The target was the helix-turn-helix domain-containing protein from Lactiplantibacillus that resembles InsJ of insertion element IS150.

Target sequence: MQRGRRATYEERLAIVDYTLTHANNYQEAADKFNVSYPQVYTWVRKFKQQGAAGLVDHRGRPKQVKPES

Starting binder sequence: SRRLNRRIAREVQRIEREATATQSGAGGLSPAERLAALREARRMLLRLKRQYYPRLNPRVQRLVRVAIRAVTYFIERQ

Predicted structure:
């Protein structure tokens, strides 16, 4: 599938975990988890910058409430 | 228990967040001090894993693994 699909926070963690374990093989991770290469690349880059917090899914428009769900 | 999983998840996230800030230059640490702080963060995560990992649910277990991997990555980049 060329276009990405939604991935939950937990899926993003699993994808990043796999990618980093497999020598940053982004295409292999994309194939394994049925997501797009750009998605994997973006999530790994965010993880390198912000750790797991960089993988938090945006839920559309931000609310005034706390980010803890 | 839910309390244990929530407590460990929070602690793991705190340690990882501090390690991320450290590797990004927070606190004005020298390169040697930065490496030592990252190694200490990794030791703390490994201690939590050794002590609690079998009792955690799969989601929190993944958080522990991912945090250790993040900090290991930060150490390897030094």
């Amino acid at each position: 599938m060329q276009r990405g699909r939604r991935a939950t926070y937990e899926e993003r963690l699993a994808i990043v975990d796999y990618t980093l374990t497999h020598a940053n093989n982004y295409q292999e991770a994309a194939d394994k988890f049925n997501v797009s290469y750009p998605q994997v690349y973006t999530w790994v880059r965010k993880f390198k910058q912000q750790g797991a917090a960089g993988l938090v899914d945006h839920r559309g428009r931000p609310k005034q409430v706390k980010p803890e769900s | 228990s839910r309390r244990l999983n929530r407590r460990i998840a929070r602690e793991v996230q705190r340690i990882e967040r501090e390690a991320t800030a450290t590797q990004s230059g927070a606190g004005g640490l020298s390169p040697a001090e930065r490496l030592a702080a990252l190694r200490e963060a990794r030791r703390m995560l490994l201690r939590l894993k050794r002590q609690y990992y079998p009792r955690l649910n799969p989601r929190v277990q993944r958080l522990v693994r991912v945090a250790i991997r993040a900090v290991t990555y930060f150490i390897e980049r030094q």

All complexes described here were modeled, and every binding outcome is a prediction rather than a measurement.

The first design put leucine in place of the binder's Arg62, a helix 3 residue that lay against the target's Leu13 and Ala14. Predicted binding was essentially unchanged, and the starting design was kept. Leucine held both contacts and reached target Asp17 while binder Val66 lost touch with it, possibly an even trade.

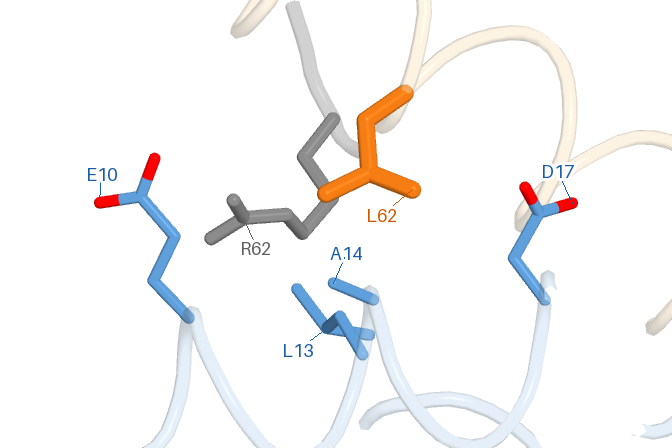
Leucine (orange) in place of Arg62 (gray), with target Glu10, Leu13, Ala14 and Asp17 (blue). Each close-up shows one of several predicted models, with close polar atoms joined by dashes; the discussion ignores those that don't recur across predictions.

Next came lysine in place of Arg59, which formed a salt bridge from helix 3 to target Glu10. This design ranked about the same and was not carried forward. Lysine preserved the bridge, suggesting that either positive side chain could serve. Elsewhere, binder Gln23 gained a hydrogen bond to the backbone of target Gln49.

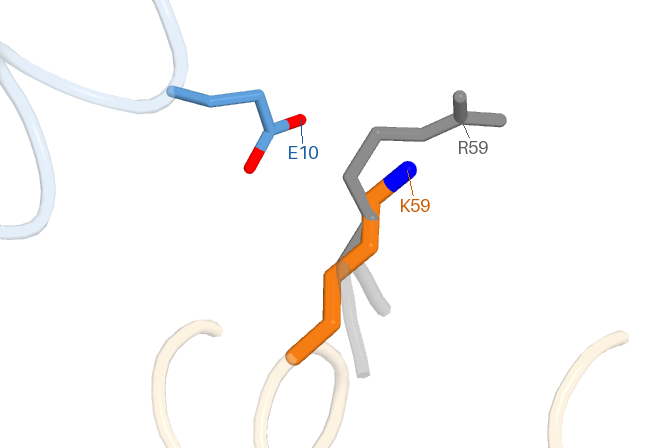
Lysine in place of Arg59, with target Glu10.

Valine went in place of both Arg69 and Ala70, helix 3 neighbors that touched target Leu20 and Phe47, respectively. The pair ranked lower than the starting design. The model gave no reliable placement for the binder; β-branched valines may have strained the helix, though neither mutation was tested alone.

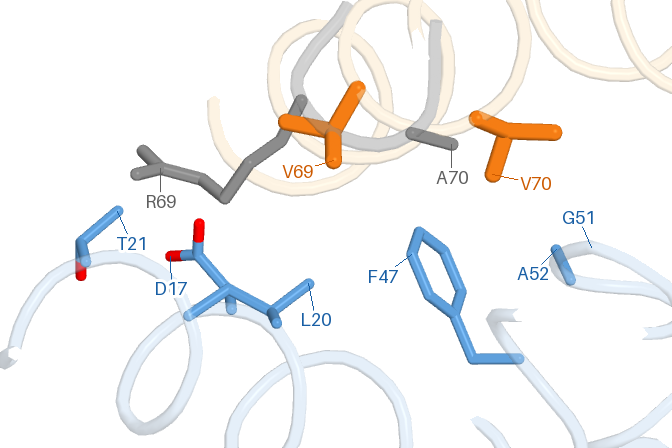
Valines in place of Arg69 and Ala70, with target Asp17, Leu20, Thr21, Phe47, Gly51 and Ala52.

Histidine was then tried in place of Arg69, which rested on target Leu20. Predicted binding improved, making this the best design so far. His69 touched both Leu20 and Phe47 of the target, and binder Tyr73 also reached that leucine. A compact ring probably suited this hydrophobic patch better than a long, charged chain.

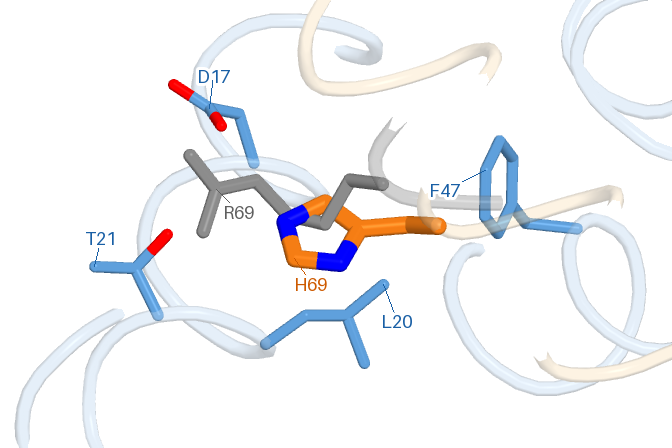
Histidine in place of Arg69, with target Asp17, Leu20, Thr21 and Phe47.

With His69 carried forward, histidine went in place of Arg62, which now contacted target Leu13, Ala14 and Asp17. By the model, this design was much less likely to bind. Its position on the target was uncertain, but a rigid, polar ring may have been a poor substitute for arginine's flexible hydrocarbon stem.

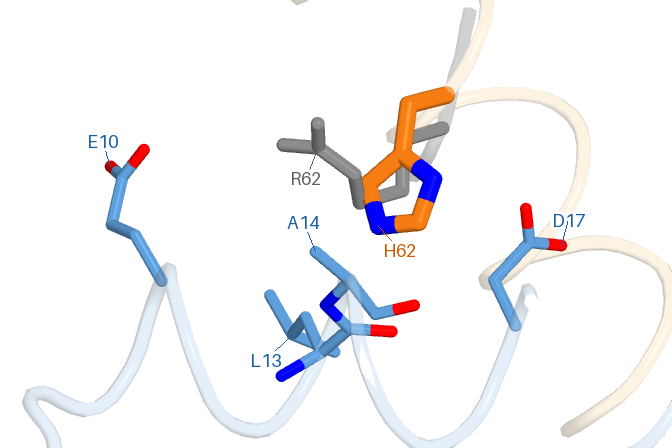
Histidine in place of Arg62, with target Glu10, Leu13, Ala14 and Asp17.

Another design combined phenylalanine in place of Val66 with tryptophan in place of Ala70. Both original helix 3 residues touched target Phe47, and the valine also met target Leu13 and Asp17. Predicted binding was sharply reduced. No dependable complex emerged, perhaps because the added bulk held the helix away from the target.

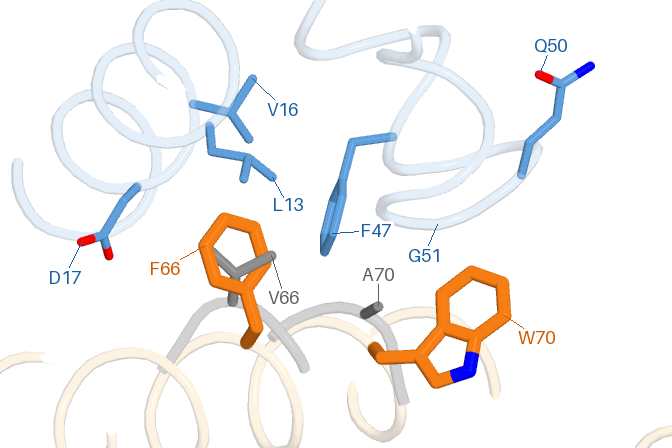
Phenylalanine and tryptophan in place of Val66 and Ala70, with target Leu13, Val16, Asp17, Phe47, Gln50 and Gly51.

Leucine was tried in place of Phe74, a helix 3 residue that only grazed the target from Lys48 to Gly51. The design ranked far lower and could not be placed with confidence. Such slight contacts did not explain the loss; the ring may instead have supported the binder's own fold.

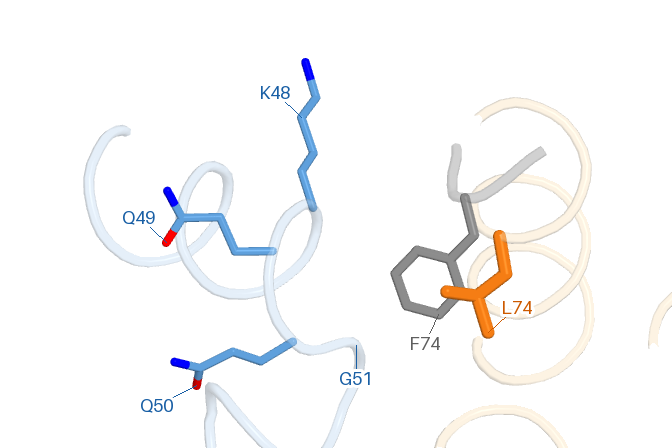
Leucine in place of Phe74, with target Lys48, Gln49, Gln50 and Gly51.

Lysine in place of Arg59 was paired with tyrosine in place of Arg62. The first arginine bridged to target Glu10, and the second lay across target Leu13, Ala14 and Asp17. Predicted binding was greatly reduced, with no trustworthy arrangement of the chains. Tyrosine was the likelier cause, since lysine had been tolerated, albeit in the starting design.

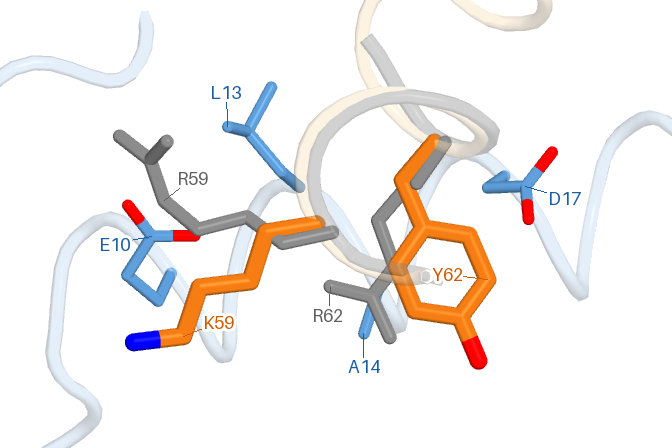
Lysine and tyrosine in place of Arg59 and Arg62, overlaid on the earlier design's pose, with target Glu10, Leu13, Ala14 and Asp17.

In helix 1, aspartate went in place of Glu16, which touched target Gly51 and Ala52 and hydrogen-bonded to the latter's backbone. The model rated this design less likely to bind. Its contacts were unresolved, but aspartate, with the same charge and one less methylene, may have fallen short of that backbone.

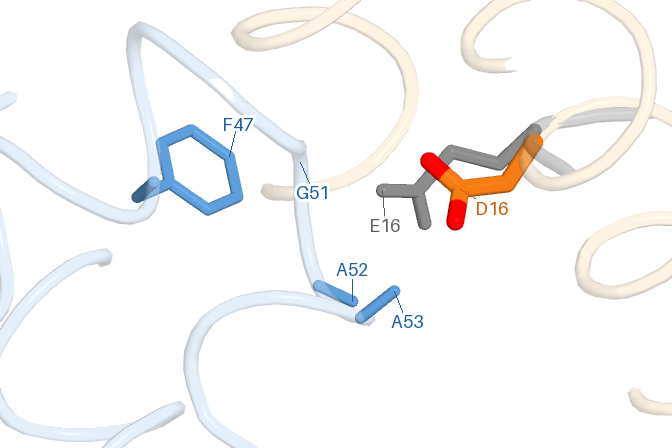
Aspartate in place of Glu16, overlaid on the earlier design's pose, with target Phe47, Gly51, Ala52 and Ala53.

Serine in place of Phe74 removed the ring that skimmed target Lys48 through Gly51. This ranked lower than the best design so far and yielded no reliable complex. As with leucine, lost support within the binder was plausible, though the contacts did not explain why serine cost less.

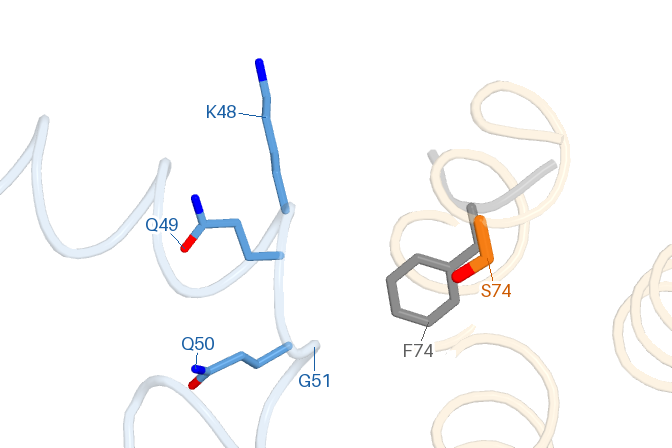
Serine in place of Phe74, with target Lys48, Gln49, Gln50 and Gly51.

Phenylalanine in place of Glu16 came together with leucine in place of His69. The glutamate had bonded to the backbone of target Ala52, while the histidine covered target Leu20 and Phe47. Predicted binding was strongly reduced, and the binder's placement was unclear. Phenylalanine's side chain could not supply that hydrogen bond, but either mutation might have been responsible.

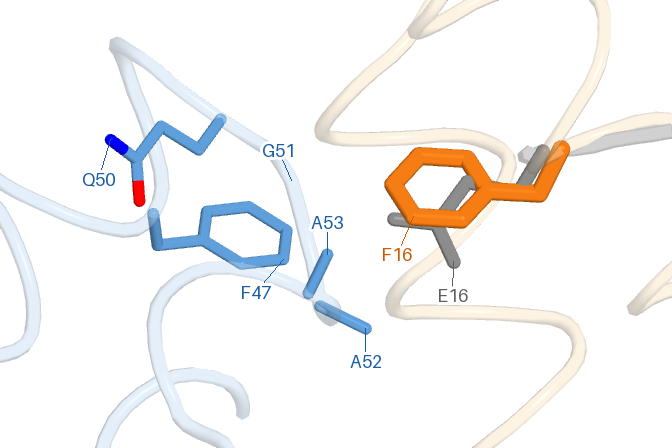
Phenylalanine in place of Glu16, overlaid on the earlier design's pose, with target Phe47, Gln50, Gly51, Ala52 and Ala53.

The next design had tyrosine in place of Arg62 and histidine in place of Leu63. The arginine spanned target Leu13, Ala14 and Asp17, whereas its helix 3 neighbor scarcely met Leu13. The pair ranked far lower, without a credible bound arrangement. A ring at 62 may have fitted badly, or a polar residue at 63 may have unsettled the binder.

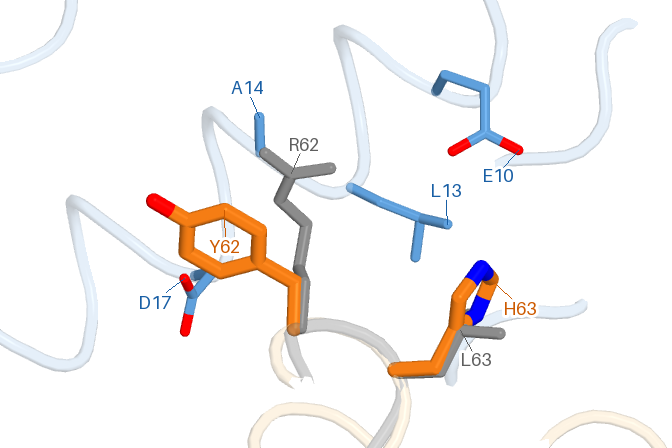
Tyrosine and histidine in place of Arg62 and Leu63, overlaid on the earlier design's pose, with target Glu10, Leu13, Ala14 and Asp17.

Isoleucine went in place of Arg59, which leaned on target Glu10 and paired with its charge. Predicted binding was reduced. Isoleucine hardly reached the glutamate, and binder Tyr73 lost contact with target Leu20. Together with the neutral result for lysine alone, this suggested that a long, positive side chain mattered here.

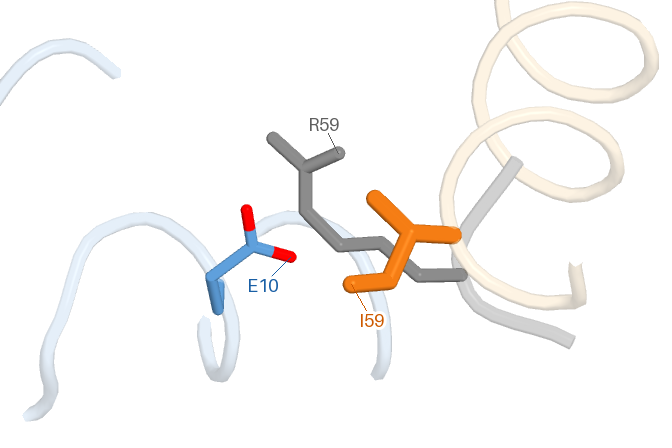
Isoleucine in place of Arg59, with target Glu10.

Histidine in place of Arg65 accompanied leucine in place of Tyr73, both in helix 3. The arginine formed a salt bridge with target Asp17, and the tyrosine touched target Leu20 and Lys48. By the model, binding became less likely. No contacts could be assigned securely; mostly uncharged histidine would probably weaken the bridge, but leucine's share remained unknown.

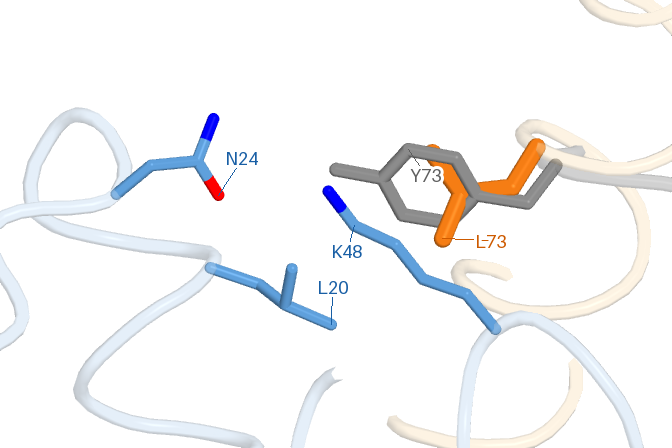
Leucine in place of Tyr73, with target Leu20, Asn24 and Lys48.

Tyrosine was tested in place of Ala70, whose methyl group sat against target Phe47. The design ranked lower and had no well-defined position on the target. As in the pairs containing valine or tryptophan here, there may have been too little room for a larger side chain.

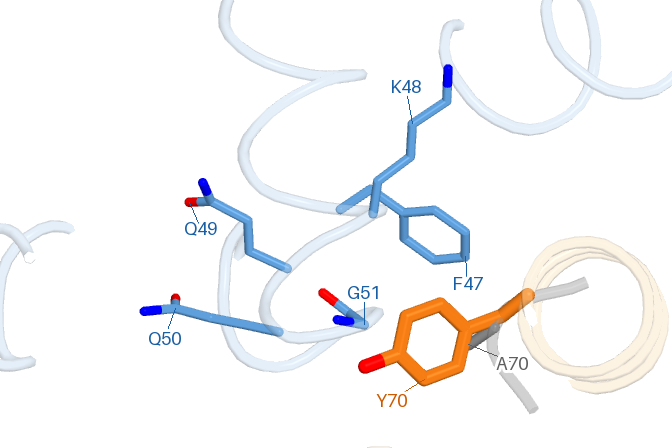
Tyrosine in place of Ala70, with target Phe47, Lys48, Gln49, Gln50 and Gly51.

Near the end of helix 3, isoleucine went in place of Tyr73 and glutamine in place of Arg77. The tyrosine contacted target Leu20 and Lys48, while the arginine only brushed that lysine. Predicted binding was greatly improved, and both mutations joined His69 in the best design so far. Ile73 settled against target Phe47 and Lys48, Gln77 hydrogen-bonded to that lysine's backbone, and binder Arg65 gained packing against target Asp17. Better hydrophobic fit and the new bond could each have helped, but their effects were not separated.

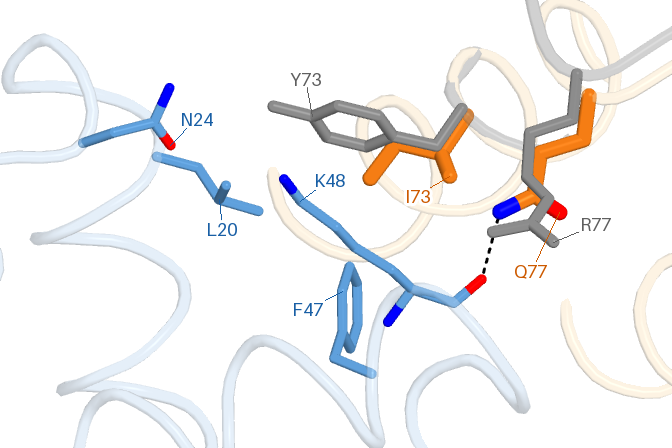
Isoleucine and glutamine in place of Tyr73 and Arg77, with target Leu20, Asn24, Phe47 and Lys48.

On that background, phenylalanine went in place of Arg62, which now bridged to target Glu10 and touched target Ala14 and Asp17. This design ranked far lower. The ring covered target Leu13, Ala14 and Asp17, but binder Arg59 also lost its bridge to Glu10, and binder Glu16 lost its packing against target Ala52. The bulky ring may have shifted the binder enough to disturb both.

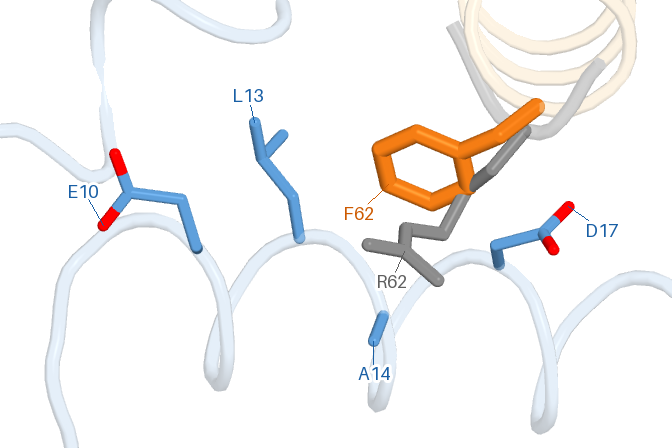
Phenylalanine in place of Arg62, with target Glu10, Leu13, Ala14 and Asp17.

Arginine in place of His69 restored the starting residue where the ring met target Leu20 and Phe47. The model judged binding much less likely. Arginine kept both contacts and hydrogen-bonded to that leucine's backbone, and binder Thr20 bonded to the backbone of target Gln50, although binder Arg65 lost packing against target Asp17. These contacts did not readily explain so large a drop; crowding of positive charge beside Arg65 was one possibility.

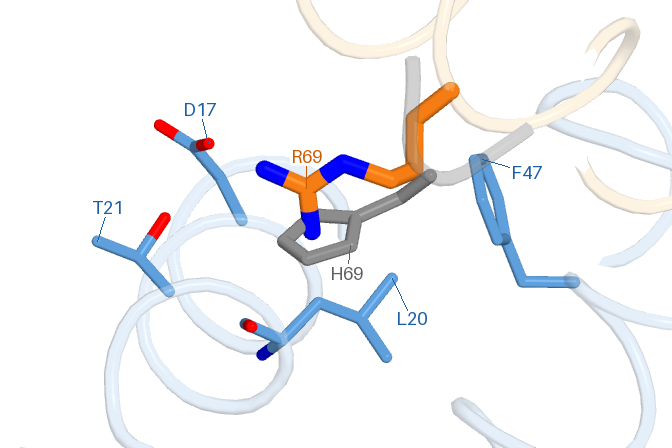
Arginine in place of His69, with target Asp17, Leu20, Thr21 and Phe47.

Leucine went in place of Arg62, which in the best design so far paired with target Glu10 and lay against target Ala14 and Asp17. The design ranked higher, and the mutation was kept. Leu62 contacted target Leu13, Ala14 and Asp17, binder His69 also reached that aspartate, and binder Arg59 retained its salt bridge. Leucine seemed to cover the patch without the disturbance that a ring caused. The same mutation had been neutral in the starting design, so its benefit apparently depended on the intervening changes.

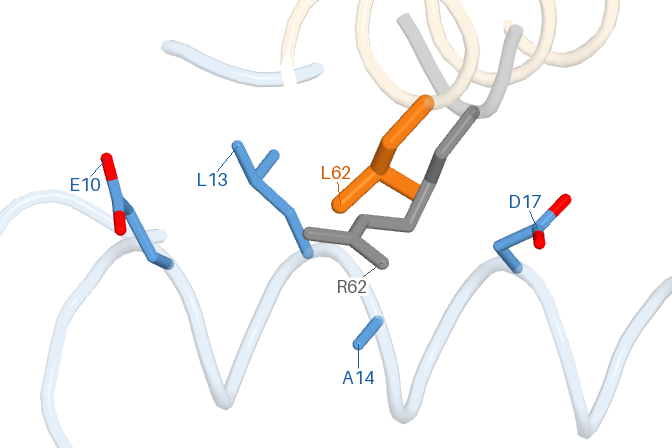
Leucine in place of Arg62, with target Glu10, Leu13, Ala14 and Asp17.

This design, carrying Leu62, His69, Ile73 and Gln77, was the best overall. It ranked far higher than the start, and its interface was predicted with confidence.

Final binder sequence: SRRLNRRIAREVQRIEREATATQSGAGGLSPAERLAALREARRMLLRLKRQYYPRLNPRVQLLVRVAIHAVTIFIEQQ

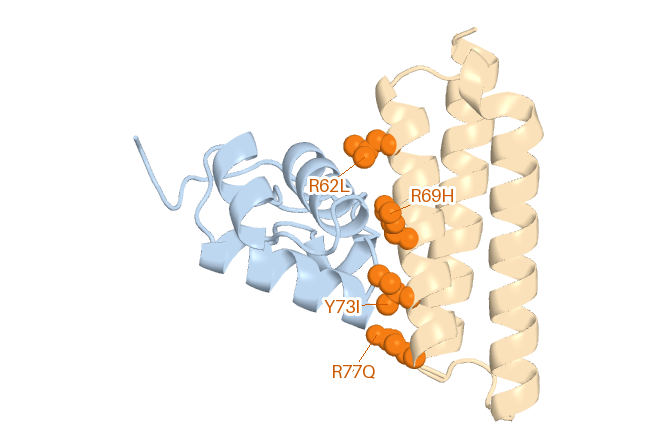
The final complex, with the target pale blue, the binder pale orange and side chains that differ from the start as orange spheres.

Overall, the predictions favored a binder whose helix 3 laid modestly sized side chains over the target's Leu13, Ala14, Leu20 and Phe47. That meant leucine at binder position 62, valine at 66, a small alanine at 70 and isoleucine at 73, the last tested only alongside Gln77. Histidine was preferred at 69, where it ultimately both covered hydrophobic surface and hydrogen-bonded to target Asp17.

Around this strip, the model favored positive side chains at binder positions 59 and 65, facing target Glu10 and Asp17. Glutamate at 16 and glutamine at 77 supplied hydrogen bonds to the target backbone at Ala52 and Lys48. The predictions argued against rings at binder position 62, added bulk at 70 (alone or with 66), arginine at 69, a shorter acid at 16 and loss of charge at 59. They also favored keeping binder Phe74, even though it made little contact with the target.